Side-chain changes in an antibody Fv modelled against a Deinococcus DUF4440 protein

The target was a DUF4440 domain-containing protein from Deinococcus: MPDLDALLALDDRWNAAYHHGDPTALEGVLAADWLGFLPDGRSISRADLITHFPVDPAPTLMIERHAARIHGDTAVTRLTLYEGPNRIQSVLRVYAHADGHWQAISAQVVP

The starting design was an antibody Fv: VH: QVQLVQSGAEVKKPGASVKVSCKAFGYNFFLYKIHWVRQAPGQGLEWVGWIRIYDGDTNYAQKFQGRVTMTRDTSISTAYMELSRLRSDDTAVYYCARSHIVQSQLDIWGQGTMVTVSS VL: DIQMTQSPSSVSASVGDRVTIACRASESVDDHVNWYQQRPGKAPQLLIYAADNLYSGVPSRFSGSGSGTDFTLTINSLQPEDFATYYCQQYYNLPFTFGGGTKLEIK

Predicted starting complex, target first:
Amino acid sequence: MPDLDALLALDDRWNAAYHHGDPTALEGVLAADWLGFLPDGRSISRADLITHFPVDPAPTLMIERHAARIHGDTAVTRLTLYEGPNRIQSVLRVYAHADGHWQAISAQVVP
Amino acid sequence: QVQLVQSGAEVKKPGASVKVSCKAFGYNFFLYKIHWVRQAPGQGLEWVGWIRIYDGDTNYAQKFQGRVTMTRDTSISTAYMELSRLRSDDTAVYYCARSHIVQSQLDIWGQGTMVTVSS
Amino acid sequence: DIQMTQSPSSVSASVGDRVTIACRASESVDDHVNWYQQRPGKAPQLLIYAADNLYSGVPSRFSGSGSGTDFTLTINSLQPEDFATYYCQQYYNLPFTFGGGTKLEIK
């Protein structure tokens, strides 16, 4: 049975990559063929996300996880990013479990 | 390498509008906000607003609400600020600057665009 | 709107001096303060973000401190290129607001 704690730990590693400005941590989170989506239908590759990831720490960024759901070997998390009282972005992250571990396979920036 | 390049100086009469452009180079435009900040001659910096590139959402300082419109054209990596019903006290250098969508520091600034409103 | 009050408005100093610039917010902004340097005729450049984090490529003689309402930019051992105007900026709440600036002049 895929482990919820392991999923949340991986989701938190993605969040910590923002807080520490550490794209190399993100390399361990994302599957090799990871693909993200923007609200206008444009896709963002794994390489594009890592290459343009902020390298300066964001210690004031607040990230609230609203939901985490596992269904078989698939999971999703829903998060909102805040700066002070202001919402910055909402995102759905998609994970797959294989060979005893989770990896992020996709994300959708929510309108 | 990473840079923002703004359109040239403008001279306008009171009551006119001005549209300043800000072209982005060397980074993924969709992952950022573009802020507009102005500076009247001999004065400090004043935040006008931002546009979030991936969805076009905007936030304007209240003093500019109803007169400012920020847009972007993602096909040419360009943001725009249009200010209408110009007054002499709108005379300023207008800067664009970027922040990552999950950050708020303005790490790269354009060179500025002087807008002169002659009364 | 959150007001940012900088002091002093100007300061004269010599190369090698230590300078401290203060910034006070009209209400708590936690640590959501950036500092910018603007050389004459140039666009501002980021120095410090989130009160005390040094931006990449900025010399270590610059430092920031503070939280809540009181913030400080310190420049140790001034260099000729440090003679500029310095601005604090809060990003805790919209609209973002800047301090009035502190002009650092050669004595």
């Amino acid at each position: 049975m895929p482990d919820l704690d392991a999923l949340l730990a991986l989701d938190d590693r993605w969040n910590a990559a923002y807080h520490h400005g550490d794209p190399t941590a993100l390399e361990g989170v994302l599957a090799a063929d990871w693909l993200g989506f923007l609200p206008d239908g444009r896709s963002i590759s794994r390489a594009d996300l890592i290459t343009h990831f902020p390298v300066d720490p964001a210690p004031t960024l607040m990230i609230e996880r609203h939901a985490a759901r596992i269904h078989g070997d698939t999971a999703v998390t829903r998060l909102t990013l805040y700066e002070g009282p202001n919402r910055i972005q909402s995102v759905l992250r998609v994970y797959a479990h294989a060979d005893g571990h989770w990896q992020a396979i996709s994300a959708q920036v929510v309108p | 390498q990473v840079q923002l390049v703004q359109s040239g100086a403008e001279v306008k009469k009171p009551g006119a509008s001005v549209k300043v452009s800000c072209k982005a180079f060397g980074y993924n435009f969709f992952l950022y906000k573009i802020h507009w900040v102005r500076q009247a001659p001999g004065q400090g910096l004043e935040w006008v607003g931002w546009i979030r590139i991936y969805d076009g959402d905007t936030n304007y300082a209240q003093k500019f609400q109803g007169r400012v419109t920020m847009t972007r054209d993602t096909s040419i990596s360009t943001a725009y600020m249009e200010l209408s019903r110009l007054r002499s006290d709108d005379t300023a250098v207008y800067y664009c600057a970027r922040s990552h969508i999950v950050q708020s520091q303005l790490d790269i600034w354009g060179q500025g665009t002087m807008v002169t409103v002659s009364s | 709107d959150i007001q940012m009050t900088q002091s002093p408005s100007s300061v004269s100093a010599s190369v090698g001096d230590r300078v401290t610039i203060a910034c006070r917010a009209s209400e708590s902004v936690d640590d959501h303060v950036n500092w910018y340097q603007q050389r004459p005729g140039k666009a501002p450049q980021l120095l410090i973000y989130a009160a005390d984090n040094l931006y990449s490529g900025v010399p270590s003689r610059f430092s920031g401190s503070g939280s809540g309402t009181d913030f400080t930019l310190t420049i140790n051992s001034l260099q000729p290129e440090d003679f500029a105007t310095y601005y604090c900026q809060q990003y805790y709440n919209l609209p973002f607001t800047f301090g009035g600036g502190t002009k650092l002049e050669i004595k």

Binder residues carry the prefix H: for the heavy chain or L: for the light chain, while target residues have no prefix. Numbering runs sequentially along each chain and follows no antibody scheme. Nothing was measured in a laboratory: every structure and outcome was computed.

The site centered on two target loops, Pro54 to Leu61 and the turn around Gly84 and Pro85, together with neighboring strands and helices. In the starting model, CDR-H1 lay against His52, Leu38 and Arg42, and CDR-H2 reached Leu38, Pro39, Ile88 and Val109. CDR-H3 met Pro54 and Asp56 and set H:Val102 among Tyr18, Leu61 and Leu81. The light chain covered Asp56, Pro57, Pro59 and Thr60, as well as Glu83 to Asn86. Each step was compared with the parent, the best design up to that point.

Step 1. L:Tyr49Asp replaced a framework tyrosine that rested on Asp56 and Pro57. Computed binding hardly moved, and the parent was kept. The aspartate gave up that packing and sat near the like charge of Asp56. Elsewhere, L:Asp31 met Thr60 and L:Asn53 met Pro57, while H:Tyr54 left Val109. The added contacts may have offset the losses.

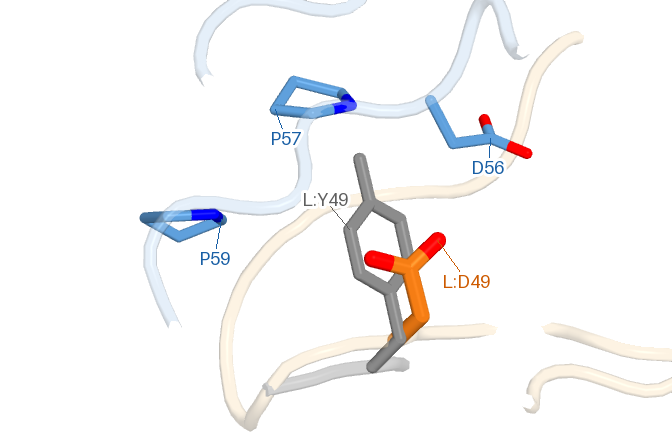
L:Tyr49Asp is shown with Asp56, Pro57 and Pro59, with the old side chain gray, the new one orange and target residues blue. Only one of the repeated predictions is pictured each time, with dashes for its possible hydrogen bonds; a bond that most other predictions lack is treated as absent in the text.

Step 2. L:Tyr92Phe removed the hydroxyl from a CDR-L3 ring lying against Gly84 and Pro85. The variant came out level in the prediction and was set aside. Phenylalanine covered the same turn and made a backbone hydrogen bond to Asn86, which suggested that the hydroxyl contributed little.

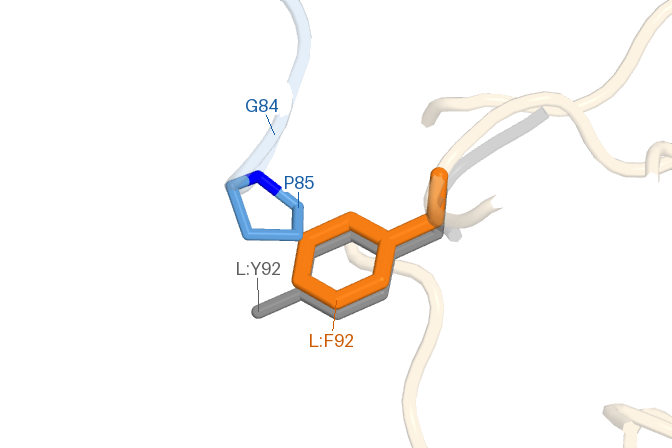
L:Tyr92Phe is shown beside Gly84 and Pro85.

Step 3. In CDR-L2, L:Asn53Tyr enlarged a residue that only grazed Pro59. Computed binding went up sharply, and the variant became the parent. The tyrosine lay against both Pro57 and Pro59. Proline rings offer rigid, nonpolar faces that pair well with aromatic side chains, and the short, polar asparagine had probably left this surface unused.

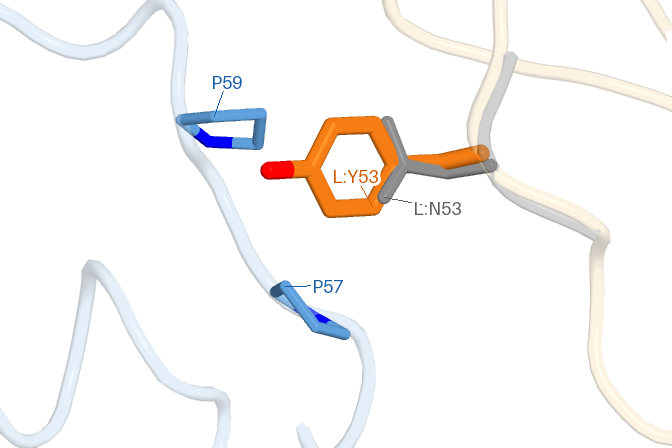
L:Asn53Tyr is shown with Pro57 and Pro59.

Step 4. H:Ser104Asp put a negative charge on a CDR-H3 position in marginal contact with Glu83. The effect was computed to be neutral, so serine stayed. The new carboxylate sat near that of Glu83, and the contacts did not explain why this pairing carried no clear cost.

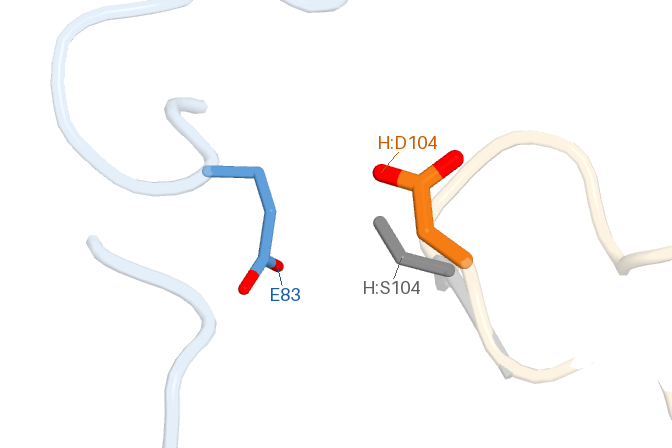
H:Ser104Asp is shown next to Glu83.

Step 5. L:Ser56Gly removed a CDR-L2 side chain that just brushed the target's Asp56. Predicted binding was essentially unchanged, and the parent stood. Glycine made equally faint contact, so the serine had probably been doing little at the interface.

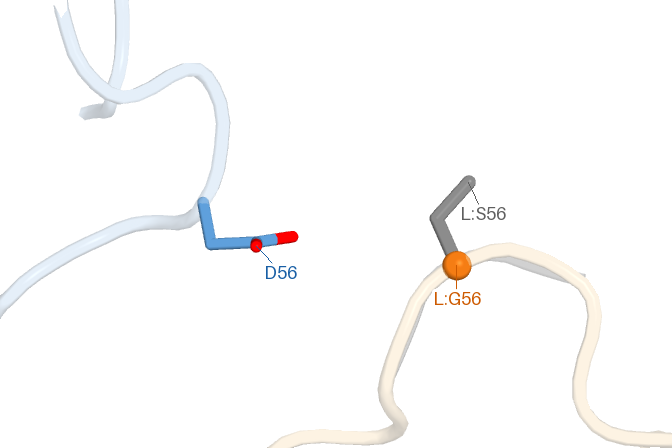
L:Ser56Gly is shown near the target's Asp56.

Step 6. H:Tyr27Ser shortened a CDR-H1 residue that scarcely reached His52. The prediction placed the variant alongside the parent, which was retained. Serine also remained at the fringe of His52. Despite its size, the ring had apparently supplied little useful contact.

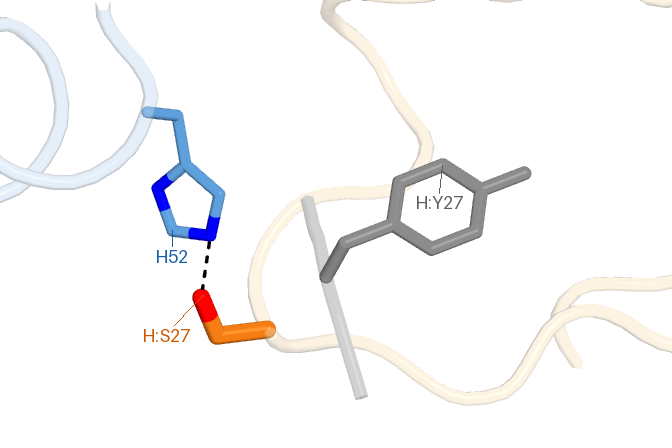
H:Tyr27Ser is shown with His52.

Step 7. L:Tyr53Val exchanged the ring on Pro57 and Pro59 for a small, branched side chain. The mutation was computed to be unfavorable and was dropped. Valine lost Pro57 and only skimmed Pro59, much as asparagine had. Nonpolar character alone therefore seemed insufficient without the reach and broad face of the ring.

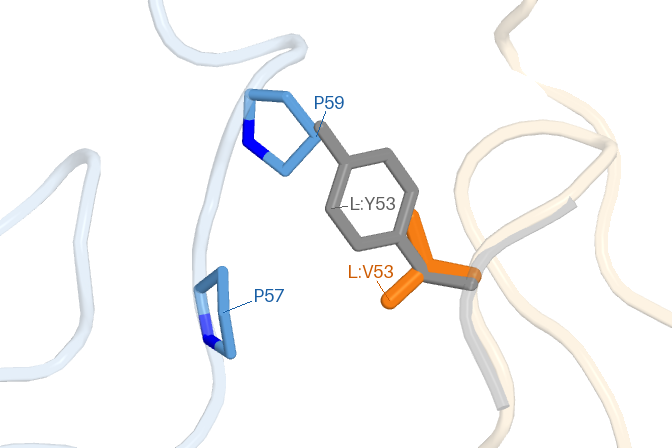
L:Tyr53Val is shown beside Pro57 and Pro59.

Step 8. H:Asn28Leu altered a CDR-H1 residue that, in this parent, hydrogen-bonded to Asp48, leaned on His52 and made a backbone hydrogen bond to it. The variant came out far ahead in the prediction and became the parent. Leucine packed against both helical residues without either bond. In addition, H:Tyr54 gained a hydrogen bond to Gln89, and H:Leu31 left His52. Exposed hydrogen bonds compete with water, so covering this helix with a nonpolar side chain may have been worth more than the bonds given up.

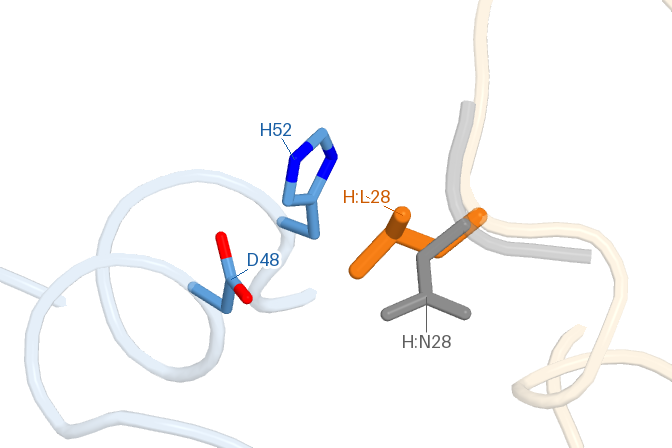
H:Asn28Leu is shown with Asp48 and His52.

Step 9. H:Leu28Asn and H:Ser104Gly were made together. The leucine had covered Asp48 and His52, whereas the serine had hardly met Glu83. Computed binding went down steeply, and neither mutation was kept. Asparagine retained only His52, and glycine had no consistent target contact. Given step 8, the loss of leucine was the likelier cause, although added flexibility in CDR-H3 could have contributed.

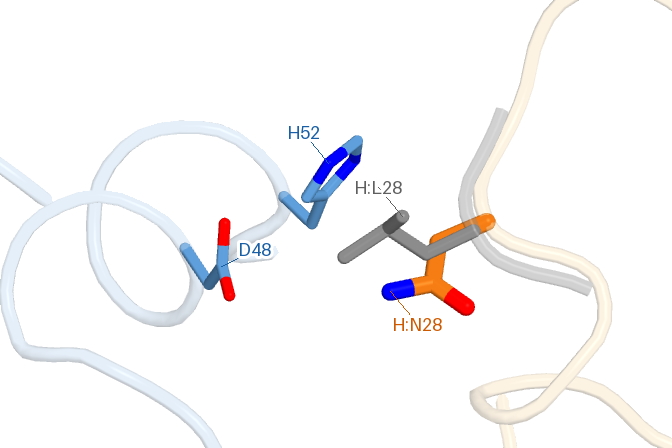
H:Leu28Asn is shown beside Asp48 and His52.

Step 10. H:Phe30Leu replaced a CDR-H1 ring that sat against Leu38 and Arg42. The prediction showed no clear difference, and phenylalanine remained. Leucine held both contacts, while H:Thr74 settled against Arg42 and H:Arg72 came near its like charge. An aliphatic side chain appeared able to cover this strand surface about as well as an aromatic one.

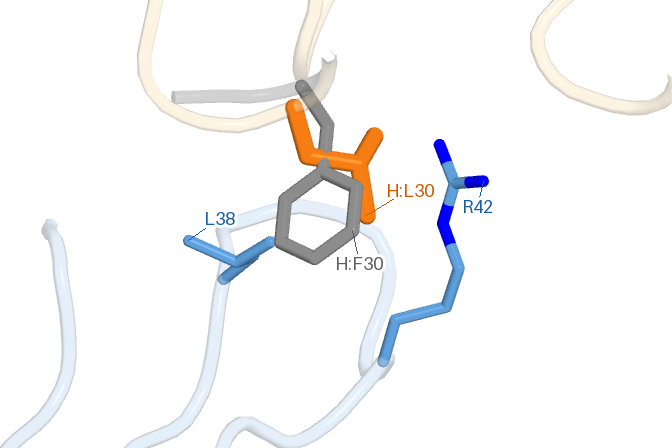
H:Phe30Leu is shown with Leu38 and Arg42.

Step 11. In CDR-H3, H:His100Ala trimmed a residue resting on Pro54. Computed binding held steady, leaving the parent in place. Alanine still reached Pro54, and H:Gln103 gained contact with Ala58 and a hydrogen bond to the Pro57 backbone. L:Asn93 lost a hydrogen bond to Asn86. The imidazole seemed dispensable, perhaps because the loop could adjust around a smaller residue.

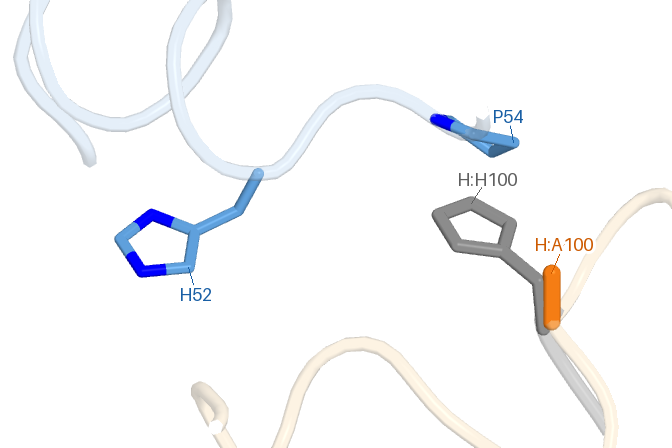
H:His100Ala is shown near His52 and Pro54.

Step 12. L:Tyr49Met changed the framework tyrosine, which now touched Asp56 and Pro57 and hydrogen-bonded to the Pro57 backbone. The mutation was computed to make little difference and was not carried forward. Methionine kept only the Asp56 contact. As in step 1, the ring's hold on Pro57 appeared to be expendable.

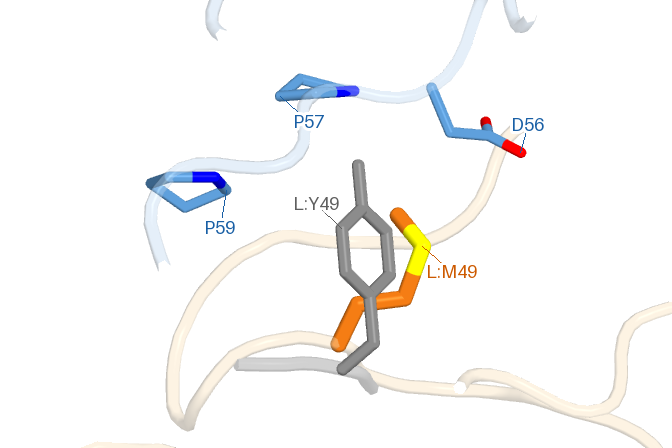
L:Tyr49Met is shown with Asp56, Pro57 and Pro59.

Step 13. H:Leu28Thr was combined with L:Tyr49His, changing the leucine on Asp48 and His52 and the tyrosine on Asp56 and Pro57. The pair came out behind in the prediction and was discarded. Histidine preserved the tyrosine's contacts, including the bond to the Pro57 backbone. Threonine touched and hydrogen-bonded to His52 but lost Asp48. H:Leu31 returned to His52, H:Tyr54 lost its bond to Gln89, and H:Val102 left Leu61. Since L:49 had tolerated other changes, the smaller, more polar residue at H:28 was the more plausible cause, though neither mutation was tested alone.

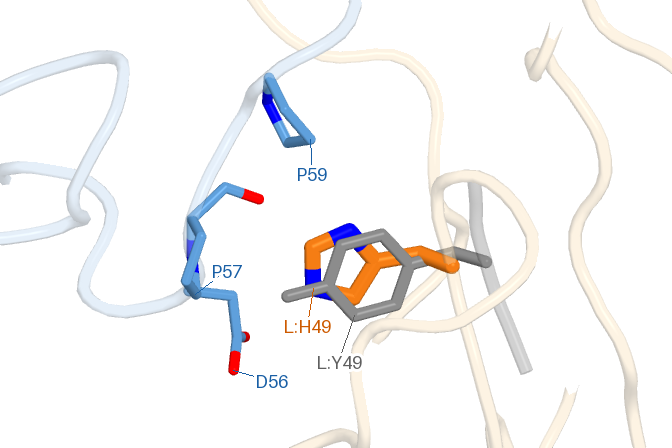
L:Tyr49His is shown beside Asp56, Pro57 and Pro59.

Step 14. H:Arg52Trp replaced the CDR-H2 arginine that hydrogen-bonded to the backbone of Ile88. Computed binding went down, so arginine was retained. Tryptophan pressed against Ile88 but made no such bond. This strand probably favored a long, flexible donor able to reach its backbone, a role that a rigid ring could not readily fill.

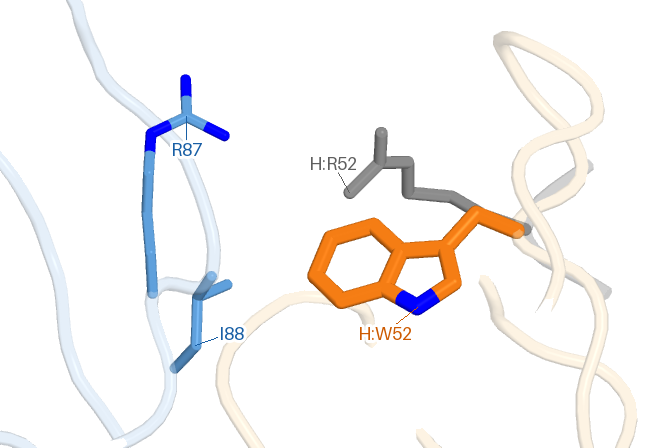
H:Arg52Trp is shown with Arg87 and Ile88.

Step 15. L:Asp31Asn in CDR-L1 was paired with L:Leu94Tyr in CDR-L3. In the parent, the aspartate made only glancing contact with Thr60, as did the leucine with Asn86. The combination was computed to be favorable and became the parent. The tyrosine packed against Asn86, the asparagine stayed at the margin of Thr60, and L:Asn93 lost its hydrogen bond to Asn86. Fuller coverage of Asn86 may have helped, as may removing a negative charge near an acidic site, but the two effects were not separated.

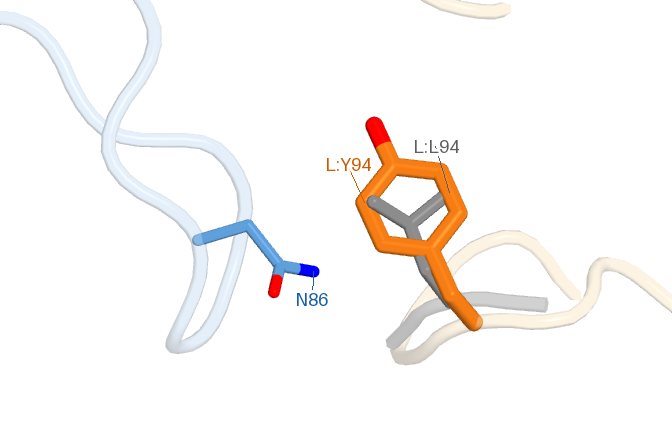
L:Leu94Tyr is shown next to Asn86.

Step 16. L:Tyr49Phe took the hydroxyl from the tyrosine that lay on Asp56 and Pro57 and bonded to the Pro57 backbone. Variant and parent were about even in the prediction, and the parent was kept. Phenylalanine maintained the packing without the bond, while L:Asn93 met Pro85 and regained its bond to Asn86. In agreement with step 12, the tyrosine's hydrogen bond seemed to add little.

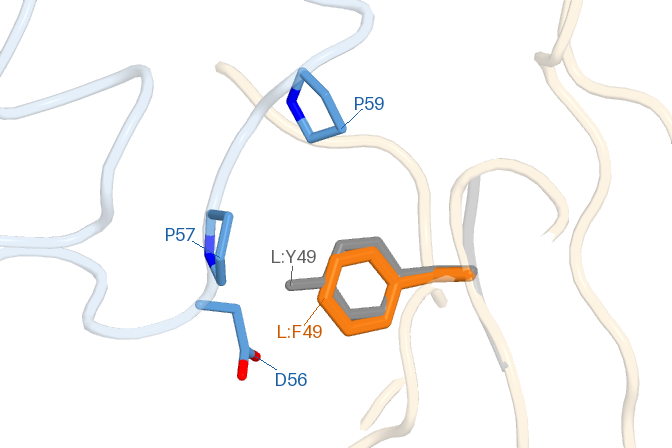
L:Tyr49Phe is shown with Asp56, Pro57 and Pro59.

Step 17. H:His100Trp placed a larger ring at the CDR-H3 position touching Pro54. Computed binding stayed about where it was, and the mutation was not adopted. Tryptophan reached Tyr18 and Phe53 as well as Pro54. H:Val102 gained Ile88, and H:Gln103 gained Ala58 and a bond to the Pro57 backbone. However, L:Tyr91 lost its bond to Thr60 and L:Tyr92 left Gly84, so gains on one chain may have been cancelled on the other.

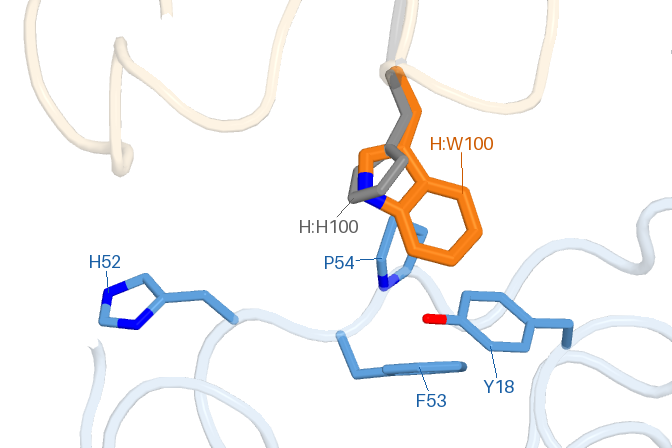
H:His100Trp is shown among Tyr18, His52, Phe53 and Pro54.

Step 18. L:Tyr92Lys replaced the CDR-L3 residue that covered Gly84 and Pro85 and made a backbone hydrogen bond to Asn86. The change was computed to be neutral, and tyrosine stayed. Lysine lost Gly84 but kept Pro85 and the backbone bond. Its methylene groups probably stood in for part of the ring, while the bond required no particular side chain.

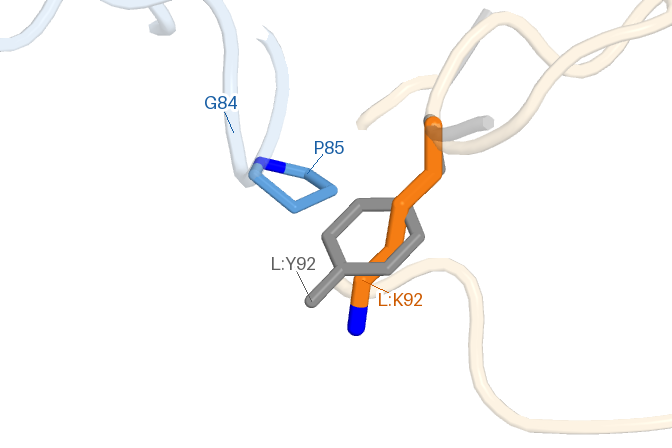
L:Tyr92Lys is shown beside Gly84 and Pro85.

The best design overall was the parent established in step 15, carrying H:Asn28Leu, L:Asp31Asn, L:Asn53Tyr and L:Leu94Tyr. It came out far ahead of the starting design in the prediction, and its interface was modelled with confidence.

Its sequence was: VH: QVQLVQSGAEVKKPGASVKVSCKAFGYLFFLYKIHWVRQAPGQGLEWVGWIRIYDGDTNYAQKFQGRVTMTRDTSISTAYMELSRLRSDDTAVYYCARSHIVQSQLDIWGQGTMVTVSS VL: DIQMTQSPSSVSASVGDRVTIACRASESVDNHVNWYQQRPGKAPQLLIYAADYLYSGVPSRFSGSGSGTDFTLTINSLQPEDFATYYCQQYYNYPFTFGGGTKLEIK

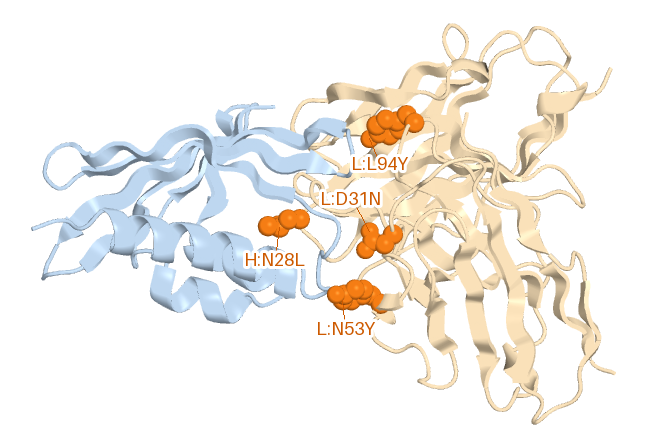
The whole final complex is shown with the target pale blue, the binder pale orange and the side chains that differ from the start as orange spheres.

Against this target, the predictions most strongly favored two side chains: an aromatic ring at L:53 to span Pro57 and Pro59, and a nonpolar leucine at H:28 to cover Asp48 and His52. They also preferred arginine at H:52, donating a hydrogen bond to the Ile88 backbone, and tyrosine at L:94 together with asparagine at L:31. The final model further relied on H:Val102 among Tyr18, Leu61 and Leu81, on H:Tyr54 over Leu38, Pro39 and Val109, and on L:His32 and L:Tyr91 at Thr60 and Glu83. These residues were never varied, so their preferences remained unknown.

Contact alone did not make a position sensitive. H:30, H:100, L:49 and L:92 all touched the target yet accepted every single mutation tried, as did the peripheral H:27, H:104 and L:56. The choices to avoid, according to the predictions, were a short side chain at L:53, a small polar one at H:28, and a bulky ring that sacrificed the backbone bond at H:52. The favored binder covered the proline pair and the helix surface with well-fitted packing while keeping a polar partner for the strand backbone.